# Redesigning a helix against an AraC family regulator

The last residue of the target chain shown here is a phenylalanine, a large aromatic side chain at the edge of a mostly greasy surface. Beside it lie leucines, valines and alanines, with a few polar side chains and one arginine among them. The target is an AraC family transcriptional regulator from Cytophagales, a family of proteins that bind DNA and control transcription.

Target sequence: MKLLSITDFKDYSFDKKCDVVTIYSNYIMHREFPNGKAYLYHTGSFFIEVLYSSLHRKIQTINAFDDVRMLAPYAETVSLADLNF

Starting minibinder: MSIEEILKRLRELGVKAYLDDDGIIKFVLPVKKDDDENDVTVEVYFEDGKLYIRLIPESPNGSKTAEYAEIILLRILMSIGDYDVQEMSYVER

The two are predicted to dock like this:
């Protein structure tokens, strides 16, 4: 099976990116902001972020990244009080 | 900043962490995602102001929780300091 590269994904059409999200990736979590939501997925190789605008009622962008520093906004939503050590 | 201060801060949060002879901090992070549970061994190395992190899931189904474990660990690291995380990866066993 051919592994999907982040470089190839970034060149896909919007519809093909949606197919990757729905068929070839696993949902991880979402985060909210005043006029939308960001949904985080992983393909096994890289992360996909889907930005939905509730103001415009549509998916606004589909981003891809493999830099762990881009996870910071998602980490901020996690409560330390809910963690068990 | 030093590896020893990182260890101290982790322990203040209740993390049962230790420093091995190679200067690597080790601990187990219990991760729950939906109905899945996985213990993830975390190895933290600090050099030249940068953190290098390995996540080693213990479960046969471990890679599905590894990405969520990265987010949890990043949250922990943000609470103990402003570190430059250079690399965070996982290895299946």
């Amino acid at each position: 099976m051919k592994l999907l590269s982040i470089t190839d994904f970034k060149d896909y059409s919007f519809d093909k990116k949606c197919d990757v999200v729905t068929i070839y990736s696993n949902y991880i979590m979402h985060r909210e902001f005043p006029n939308g939501k960001a949904y985080l997925y992983h393909t096994g190789s890289f992360f996909i972020e889907v930005l939905y605008s509730s103001l415009h009622r549509k998916i606004q962008t589909i981003n891809a990244f493999d830099d762990v520093r881009m996870l910071a906004p998602y980490a901020e939503t996690v409560s330390l009080a809910d963690l068990n050590f | 900043m030093s590896i020893e201060e990182i260890l101290k801060r982790l322990r203040e949060l209740g993390v049962k962490a230790y420093l091995d002879d190679d200067g690597i901090i080790k601990f187990v992070l219990p991760v729950k995602k939906d109905d899945d549970e996985n213990d993830v061994t975390v190895e933290v190395y600090f050099e030249d102001g940068k953190l290098y992190i390995r996540l080693i899931p213990e479960s046969p189904n471990g890679s599905k929780t590894a990405e969520y474990a990265e987010i949890i660990l990043l949250r922990i690291l943000m609470s103990i300091g402003d570190y430059d995380v250079q690399e965070m990866s996982y290895v299946e066993r």

In the starting model, the binder's second helix did most of the work. Its Ile76 met the target's Leu83 and Phe85, its Ile72 met Val78 and Leu83, and its Leu74 and Ile71 lay nearer the target's Leu71 and Ala75. Arg75 and Glu67 added polar contacts. Each design below was compared with the parent, meaning the best design so far. The structures and the direction of every binding change were computed, and no measurement has confirmed them.

## Leucine 74 to arginine, isoleucine 76 to asparagine

Both replacements fell on the second helix. Leu74 rested on the target's Leu71, Ala72 and Ala75, and Ile76 covered Leu83 and Phe85. Computed binding went down by a large margin, so the parent was kept. The model gave no trustworthy placement for either new side chain. A likely reason is polarity: a charge and an amide had replaced two greasy side chains on a greasy surface.

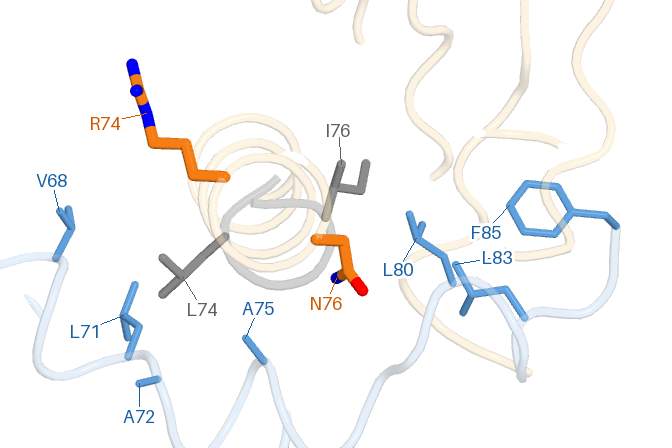
Leucine 74 to arginine and isoleucine 76 to asparagine near the target's Leu71, Ala72, Ala75, Leu83 and Phe85; old side chains are gray, new ones orange and target residues blue. Only one of the repeated predictions is pictured each time, with dashes for its possible hydrogen bonds; the text follows the consensus of the predictions, so the two can differ.

## Isoleucine 72 to leucine, leucine 74 to tyrosine

Ile72 sat against the target's Val78 and Leu83, while Leu74 again covered Leu71, Ala72 and Ala75. With both replaced, computed binding held level, and the parent stayed in place. Leu72 kept both of its predecessor's contacts. Tyr74 exchanged the target's Leu71 for Arg69 and kept the two alanines. Leucine and isoleucine are alike in size and greasiness, which probably explains why the first contact survived.

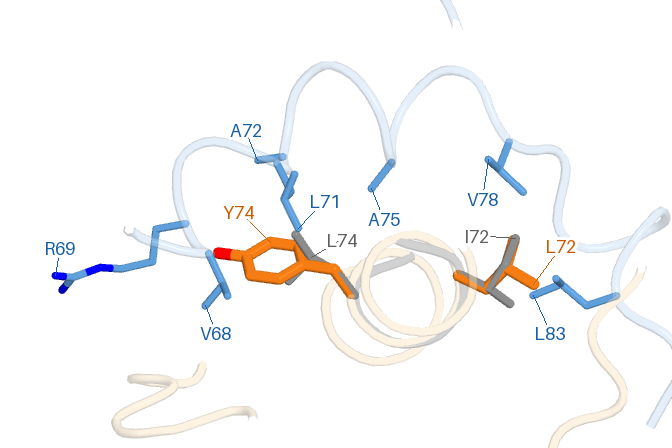
Isoleucine 72 to leucine and leucine 74 to tyrosine, with the target's Arg69, Leu71, Ala72, Ala75, Val78 and Leu83.

## Glutamate 70 to tyrosine, arginine 75 to glutamate

Glu70 only grazed the target's Phe47 and Leu71. Arg75 did much more, lying along Ala75, Val78 and Leu80 and hydrogen-bonding through its side chain to the backbone of Val78. This design was a far poorer predicted binder, and the parent was retained. Neither new side chain could be placed with confidence. Glutamate is shorter than arginine and carries the opposite charge, so it probably could not stand in for Arg75, though the tyrosine may share the blame.

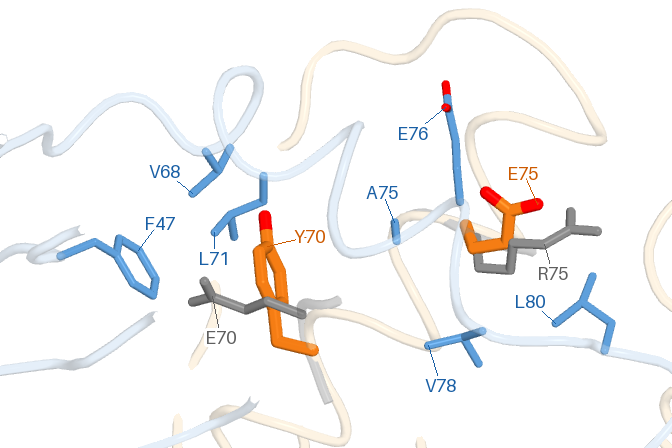
Glutamate 70 to tyrosine and arginine 75 to glutamate, with the target's Phe47, Leu71, Ala75, Val78 and Leu80.

## Leucine 13 to phenylalanine, isoleucine 71 to phenylalanine

Leu13, on the binder's first helix, made slight contact with the target's Phe85. Ile71, on the second, was buried among Met29, Leu71, Tyr74 and Ala75. Computed binding dropped sharply, and the parent was not replaced. No reliable arrangement emerged for either phenylalanine. Size is the likeliest difficulty, since both replacements put a bulkier ring where a smaller side chain had been.

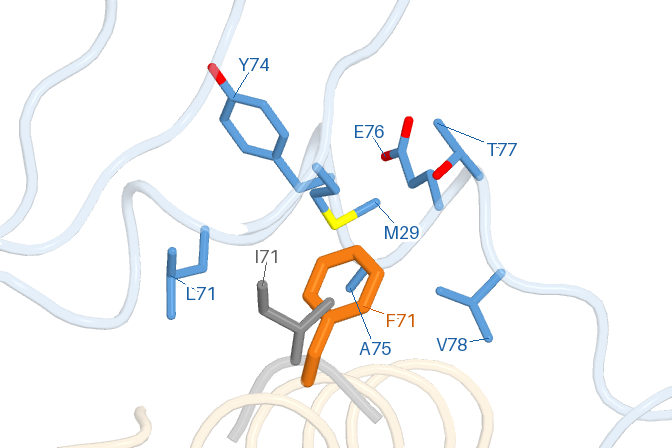
Isoleucine 71 to phenylalanine, with the variant laid onto the earlier design's pose, near the target's Met29, Leu71, Tyr74 and Ala75.

## Leucine 74 to isoleucine, arginine 75 to tyrosine

Here the neighbors Leu74, on the target's Leu71, Ala72 and Ala75, and Arg75, with its hydrogen bond to the backbone of Val78, were replaced together. The result was a much poorer predicted binder, and the parent carried on. The model could not settle either residue. Leucine to isoleucine is a mild change, so the loss of arginine's length and charge is the more probable cause, but the pair does not separate them.

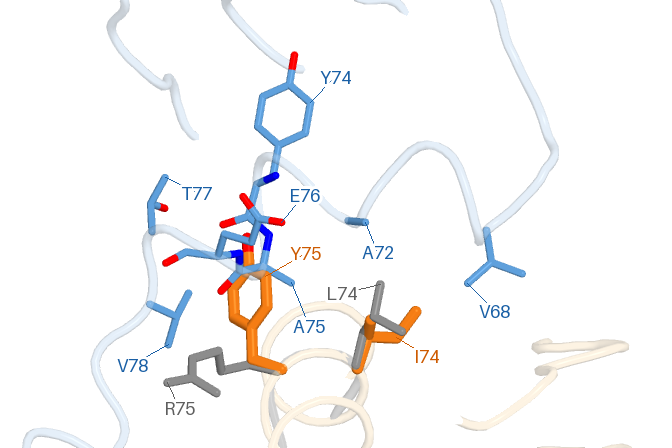
Leucine 74 to isoleucine and arginine 75 to tyrosine, with the variant laid onto the earlier design's pose, near the target's Ala72, Ala75 and Val78.

## Tyrosine 68 to isoleucine, glutamate 70 to phenylalanine

Tyr68 lay on the target's Met29, and Glu70 skimmed Phe47 and Leu71. Replacing both made a plainly poorer predicted binder, and the parent remained. The new contacts could not be read with any confidence. One possible reason is that isoleucine lacks the aromatic ring and hydroxyl that tyrosine had offered beside Met29.

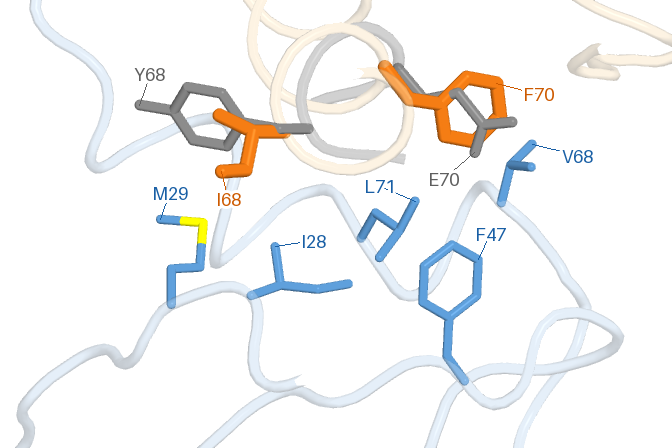
Tyrosine 68 to isoleucine and glutamate 70 to phenylalanine, with the target's Ile28, Met29, Phe47 and Leu71.

## Glutamate 67 to lysine, arginine 75 to methionine

Glu67 touched the target's Ile28, His42 and Phe47 and hydrogen-bonded to His42. Arg75 held the backbone of Val78 and lay over Ala75 and Leu80. Computed binding fell steeply, leaving the parent unchanged. Neither new residue had a dependable position. Methionine is long and greasy but cannot make arginine's hydrogen bond, and lysine reverses glutamate's charge; either could have contributed.

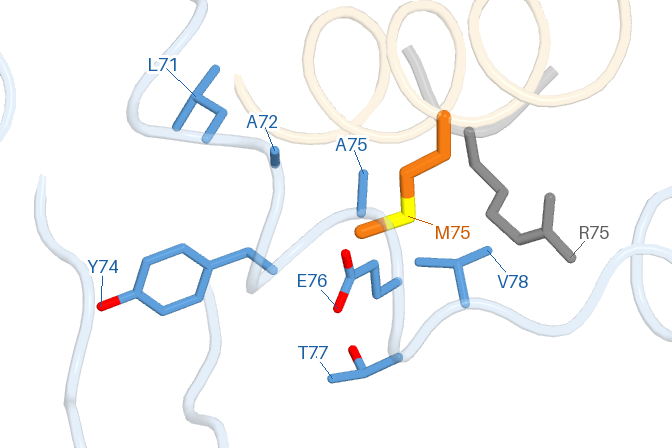
Arginine 75 to methionine, with the variant laid onto the earlier design's pose, near the target's Leu71, Ala72, Ala75 and Val78.

## Tyrosine 68 to phenylalanine, isoleucine 72 to tyrosine

Tyr68, against the target's Met29, lost only its hydroxyl. Ile72, against Val78 and Leu83, gave way to a much larger side chain. The design was a far poorer predicted binder and was set aside. The model offered no firm view of either residue. The bulk of a tyrosine at position 72 is the likelier problem, although the missing hydroxyl cannot be excluded.

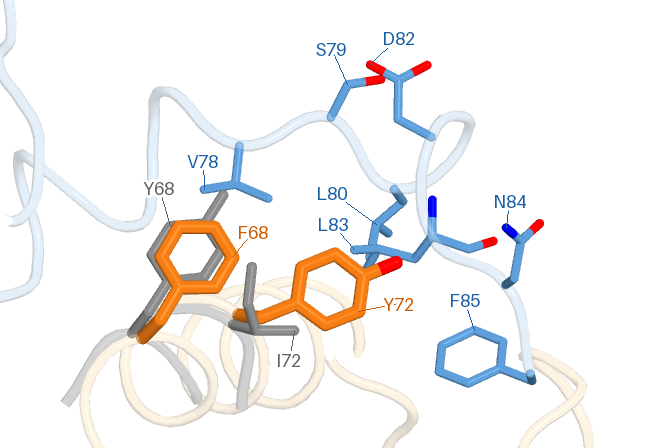
Tyrosine 68 to phenylalanine and isoleucine 72 to tyrosine, with the variant laid onto the earlier design's pose, near the target's Val78, Leu83 and Phe85.

## Serine 63 to lysine, glutamate 70 to glutamine

Ser63 had no lasting contact with the target, and Glu70 had only its light touch on Phe47 and Leu71. Computed binding was essentially unchanged, and the parent kept its place. Lys63 also found no steady partner. Gln70 brushed Val68 and Leu71 instead. Glutamine is nearly the size of glutamate without the charge, so a small effect at this lightly used position is unsurprising.

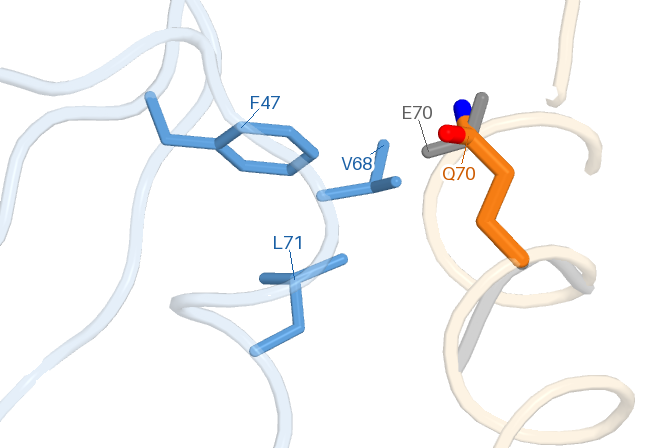
Glutamate 70 to glutamine, with the target's Phe47, Val68 and Leu71.

## Leucine 74 to proline, methionine 78 to tryptophan

Leu74 covered the target's Leu71, Ala72 and Ala75, and Met78, further along the same helix, lay on Glu76. This pair sent computed binding down by a large margin, and the parent stood. No credible placement was found for either residue. Proline commonly disrupts helices, which offers a probable reason, though tryptophan's bulk was introduced at the same time.

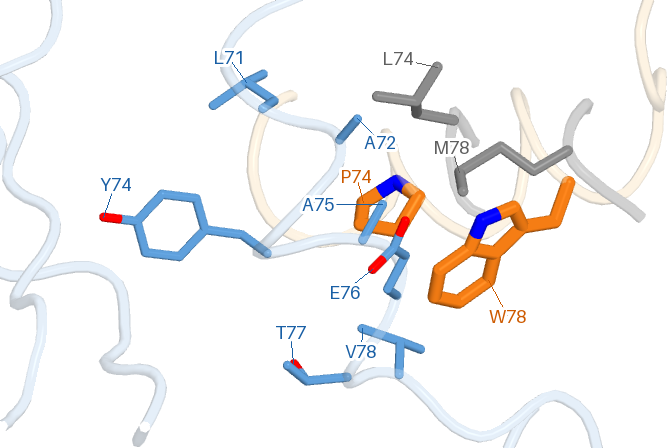
Leucine 74 to proline and methionine 78 to tryptophan, with the variant laid onto the earlier design's pose, near the target's Leu71, Ala72, Ala75 and Glu76.

## Isoleucine 72 to leucine, tyrosine 83 to glutamate

Ile72 was on the target's Val78 and Leu83; Tyr83, in a loop, had no steady contact. Computed binding showed no real change, and the parent was not displaced. Leu72 held the same two residues, and Glu83 stayed as idle as the tyrosine before it. The near-equal size and greasiness of leucine and isoleucine fit this result.

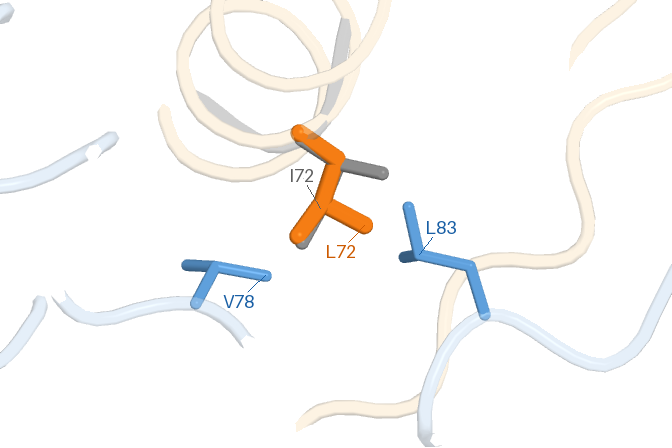
Isoleucine 72 to leucine, with the target's Val78 and Leu83.

## Isoleucine 71 to valine, leucine 74 to tyrosine

Ile71 touched the target's Met29, Leu71, Tyr74 and Ala75, and Leu74 touched Leu71, Ala72 and Ala75. Together the replacements left computed binding about where it was, and the parent continued. Val71 kept all four contacts. Tyr74 now reached Val68 and Arg69 as well as the two alanines, and the binder's Leu29 gained Phe85. Against that, Glu67 lost its hydrogen bond to His42 and its contact with Phe47, which may have offset the gains.

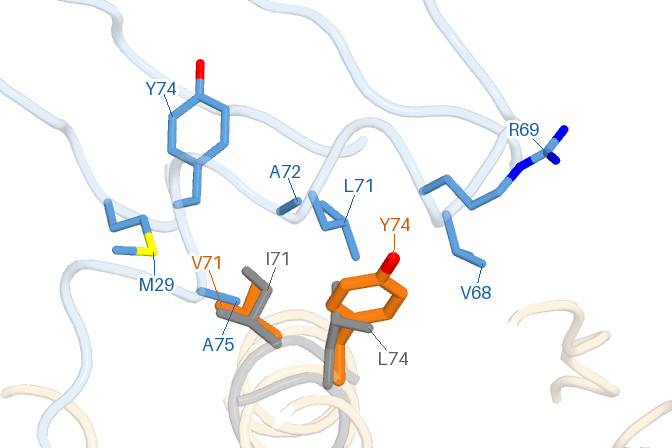
Isoleucine 71 to valine and leucine 74 to tyrosine, with the target's Met29, Val68, Arg69, Leu71, Ala72, Tyr74 and Ala75.

## Glutamate 70 to glutamine, isoleucine 72 to leucine

Glu70 grazed the target's Phe47 and Leu71, and Ile72 lay on Val78 and Leu83. This design was a better predicted binder by a clear margin and became the new parent, so Gln70 and Leu72 were carried forward. Gln70 added a light touch on Val68, Leu72 kept its two contacts, and Leu74 lost Ala75. Such small shifts do not explain the gain, which belongs to the pair.

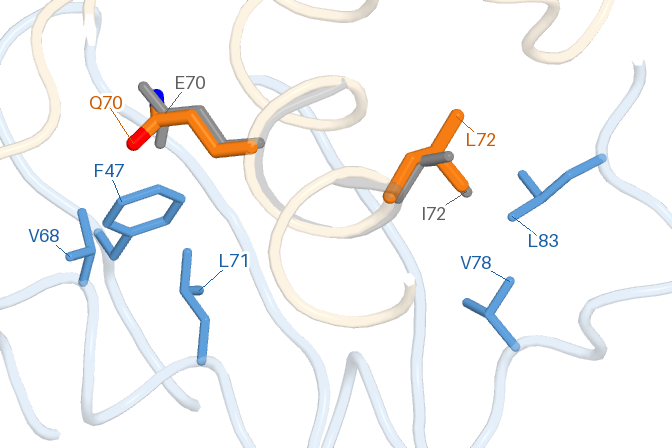
Glutamate 70 to glutamine and isoleucine 72 to leucine, with the target's Phe47, Val68, Leu71, Val78 and Leu83.

## Leucine 13 to glutamine, aspartate 84 to serine

In the new parent, Leu13 made faint contact with the target's Leu80 and Phe85, and Asp84, in a loop, formed a salt bridge with Arg69. Computed binding went down plainly, and the parent was kept. Gln13 still skimmed the same two residues, and Leu74 regained Ala72 and Ala75, but Ser84 touched nothing steadily. Serine has no charge to pair with arginine, so the lost salt bridge is a plausible cause.

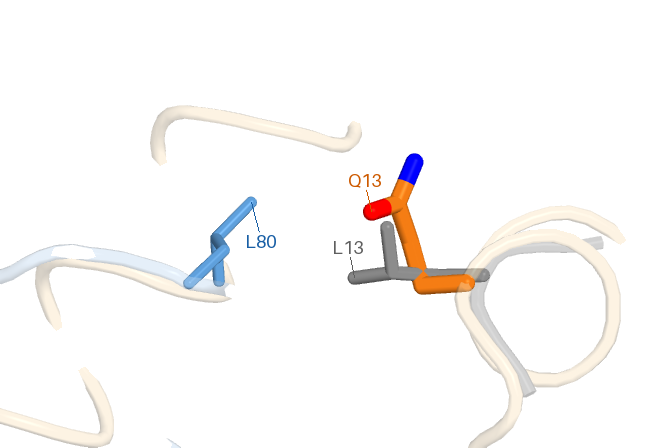
Leucine 13 to glutamine, with the target's Leu80.

## Leucine 13 to tyrosine, valine 85 to tyrosine

Leu13 had its faint contact with the target's Leu80 and Phe85, and Val85, in a loop, lightly met Val68 and Arg69. With two tyrosines in their place, the design was a far poorer predicted binder, and the parent stayed. Yet Tyr13 lay firmly on Leu80 and Tyr85 on Val68. The contacts do not account for the fall.

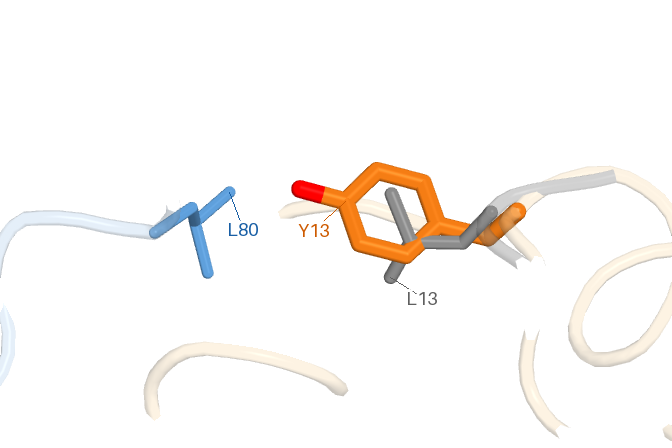
Leucine 13 to tyrosine, with the target's Leu80.

## Glutamine 70 to glycine, valine 85 to leucine

Gln70 lightly touched the target's Phe47, Val68 and Leu71; Val85 did the same with Val68 and Arg69. Computed binding fell heavily, and the parent held. Gly70 lost all steady contact, while Leu85 rested more fully on Val68 and Leu74 recovered Ala75. Glycine has no side chain to offer and tends to loosen a helix, which may be the reason.

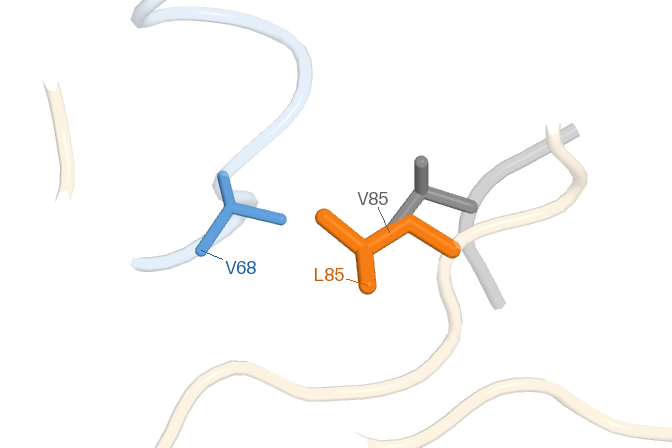
Valine 85 to leucine, with the target's Val68.

## Glutamate 67 to leucine, methionine 88 to tyrosine

Glu67 touched the target's Ile28, His42 and Phe47, with a hydrogen bond to His42. Met88, on the binder's last strand, lay on Val68. The outcome was a poorer predicted binder, by a plain margin, and the parent was unchanged. Leu67 kept only His42, and Tyr88 kept Val68. Leu29 gained Phe85 and Leu74 gained Ala75, without making up the difference. Leucine's side chain cannot hydrogen-bond, a likely part of the loss.

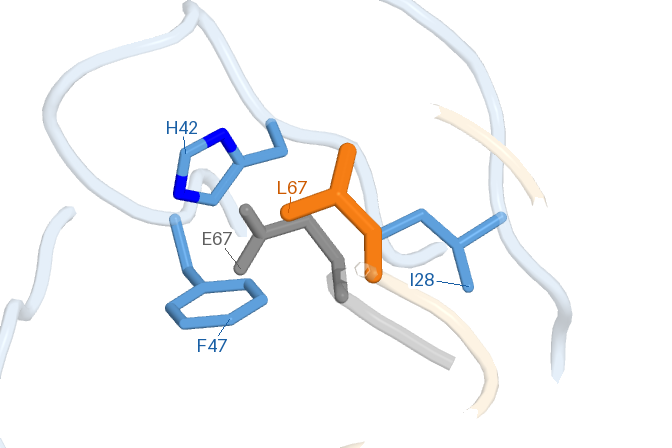
Glutamate 67 to leucine, with the target's Ile28, His42 and Phe47.

## Serine 63 to leucine, leucine 72 to glutamate

Ser63 had no steady contact, whereas Leu72 was set against the target's Val78 and Leu83. Computed binding dropped by a large margin, and the parent survived. Neither new side chain took up a position that could be trusted. A charged glutamate facing valine and leucine is the probable fault, although Leu63 was not tested apart from it.

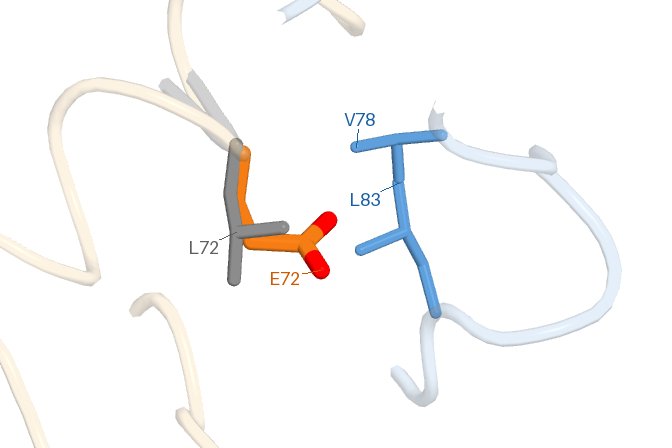
Leucine 72 to glutamate, with the variant laid onto the earlier design's pose, near the target's Val78 and Leu83.

## Isoleucine 71 to valine, leucine 74 to tyrosine, revisited

The same pair was now tried on the parent carrying Gln70 and Leu72. There, Ile71 touched the target's Met29, Leu71 and Ala75, and Leu74 touched only Leu71. Computed binding went up by a large margin, and both replacements were carried into a new parent. Val71 added Tyr74, and Tyr74 of the binder spread over Val68, Arg69, Leu71, Ala72 and Ala75. Lys33 now lay on Ile28, Lys64 on Asn26, and Glu67 hydrogen-bonded to Asn26. Tyrosine's larger aromatic side chain probably helps it cover more surface, but why the pair gained so much more here than before remains open.

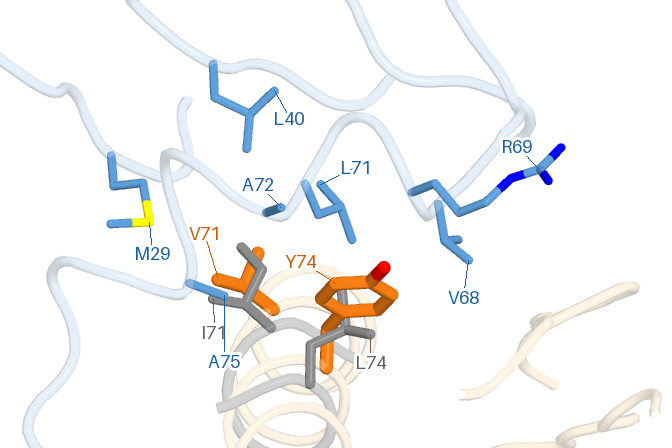
Isoleucine 71 to valine and leucine 74 to tyrosine, with the target's Met29, Val68, Arg69, Leu71, Ala72 and Ala75.

## The final design

That last parent was the best design overall, a far better predicted binder than the start, with a confidently modelled interface. It differs at four positions: Gln70, Val71, Leu72 and Tyr74.

Final sequence: MSIEEILKRLRELGVKAYLDDDGIIKFVLPVKKDDDENDVTVEVYFEDGKLYIRLIPESPNGSKTAEYAQVLLYRILMSIGDYDVQEMSYVER

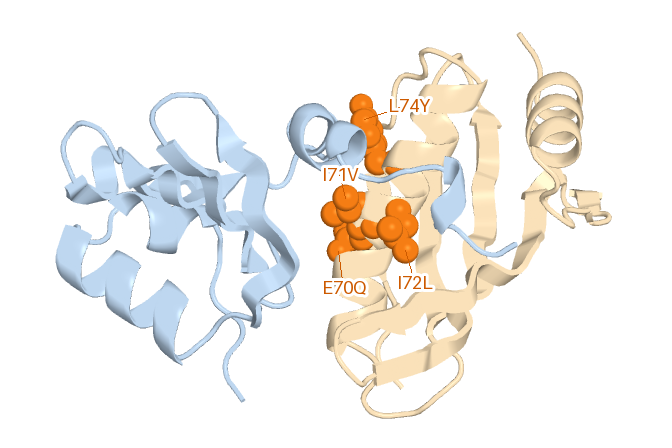
The whole final complex, with the target in pale blue, the binder in pale orange and the side chains that differ from the start as orange spheres.

## What this target wants from a binder

The predictions favor a second helix that is greasy where it meets the target's greasy patch and polar at chosen points. Position 72 wants a medium-sized greasy side chain for Val78 and Leu83. Leucine served in every design that carried it without a second harmful change, while tyrosine and glutamate appeared only in designs that fell far. Position 71 suits valine or isoleucine; phenylalanine came with a large loss. Position 74 favors tyrosine, which was level twice and part of the largest gain, whereas arginine, isoleucine and proline all appeared in losing pairs. Ile76 is best left greasy, on the limited evidence of one paired replacement.

Two polar residues deserve protection. Arg75 reaches the backbone of Val78, and glutamate, tyrosine and methionine there each came with a large drop. Glu67 serves His42 and, in the final model, Asn26; lysine and leucine both accompanied losses. Position 70 tolerates glutamine, but tyrosine, phenylalanine and glycine all came in poorer predicted binders.

At the edges, caution is favored. Every replacement of Leu13 or Val85 accompanied a loss, even where contacts increased, so added contact alone is a poor guide. Asp84 is worth keeping for its salt bridge with Arg69. Tyr68, Met78 and Met88 were changed only in losing pairs, so their own weight is uncertain. What to avoid, above all, is charge or excess bulk against Val78 and Leu83, and anything that costs Arg75 its hold. Because most replacements came in pairs, these remain leanings of the predictions rather than settled rules.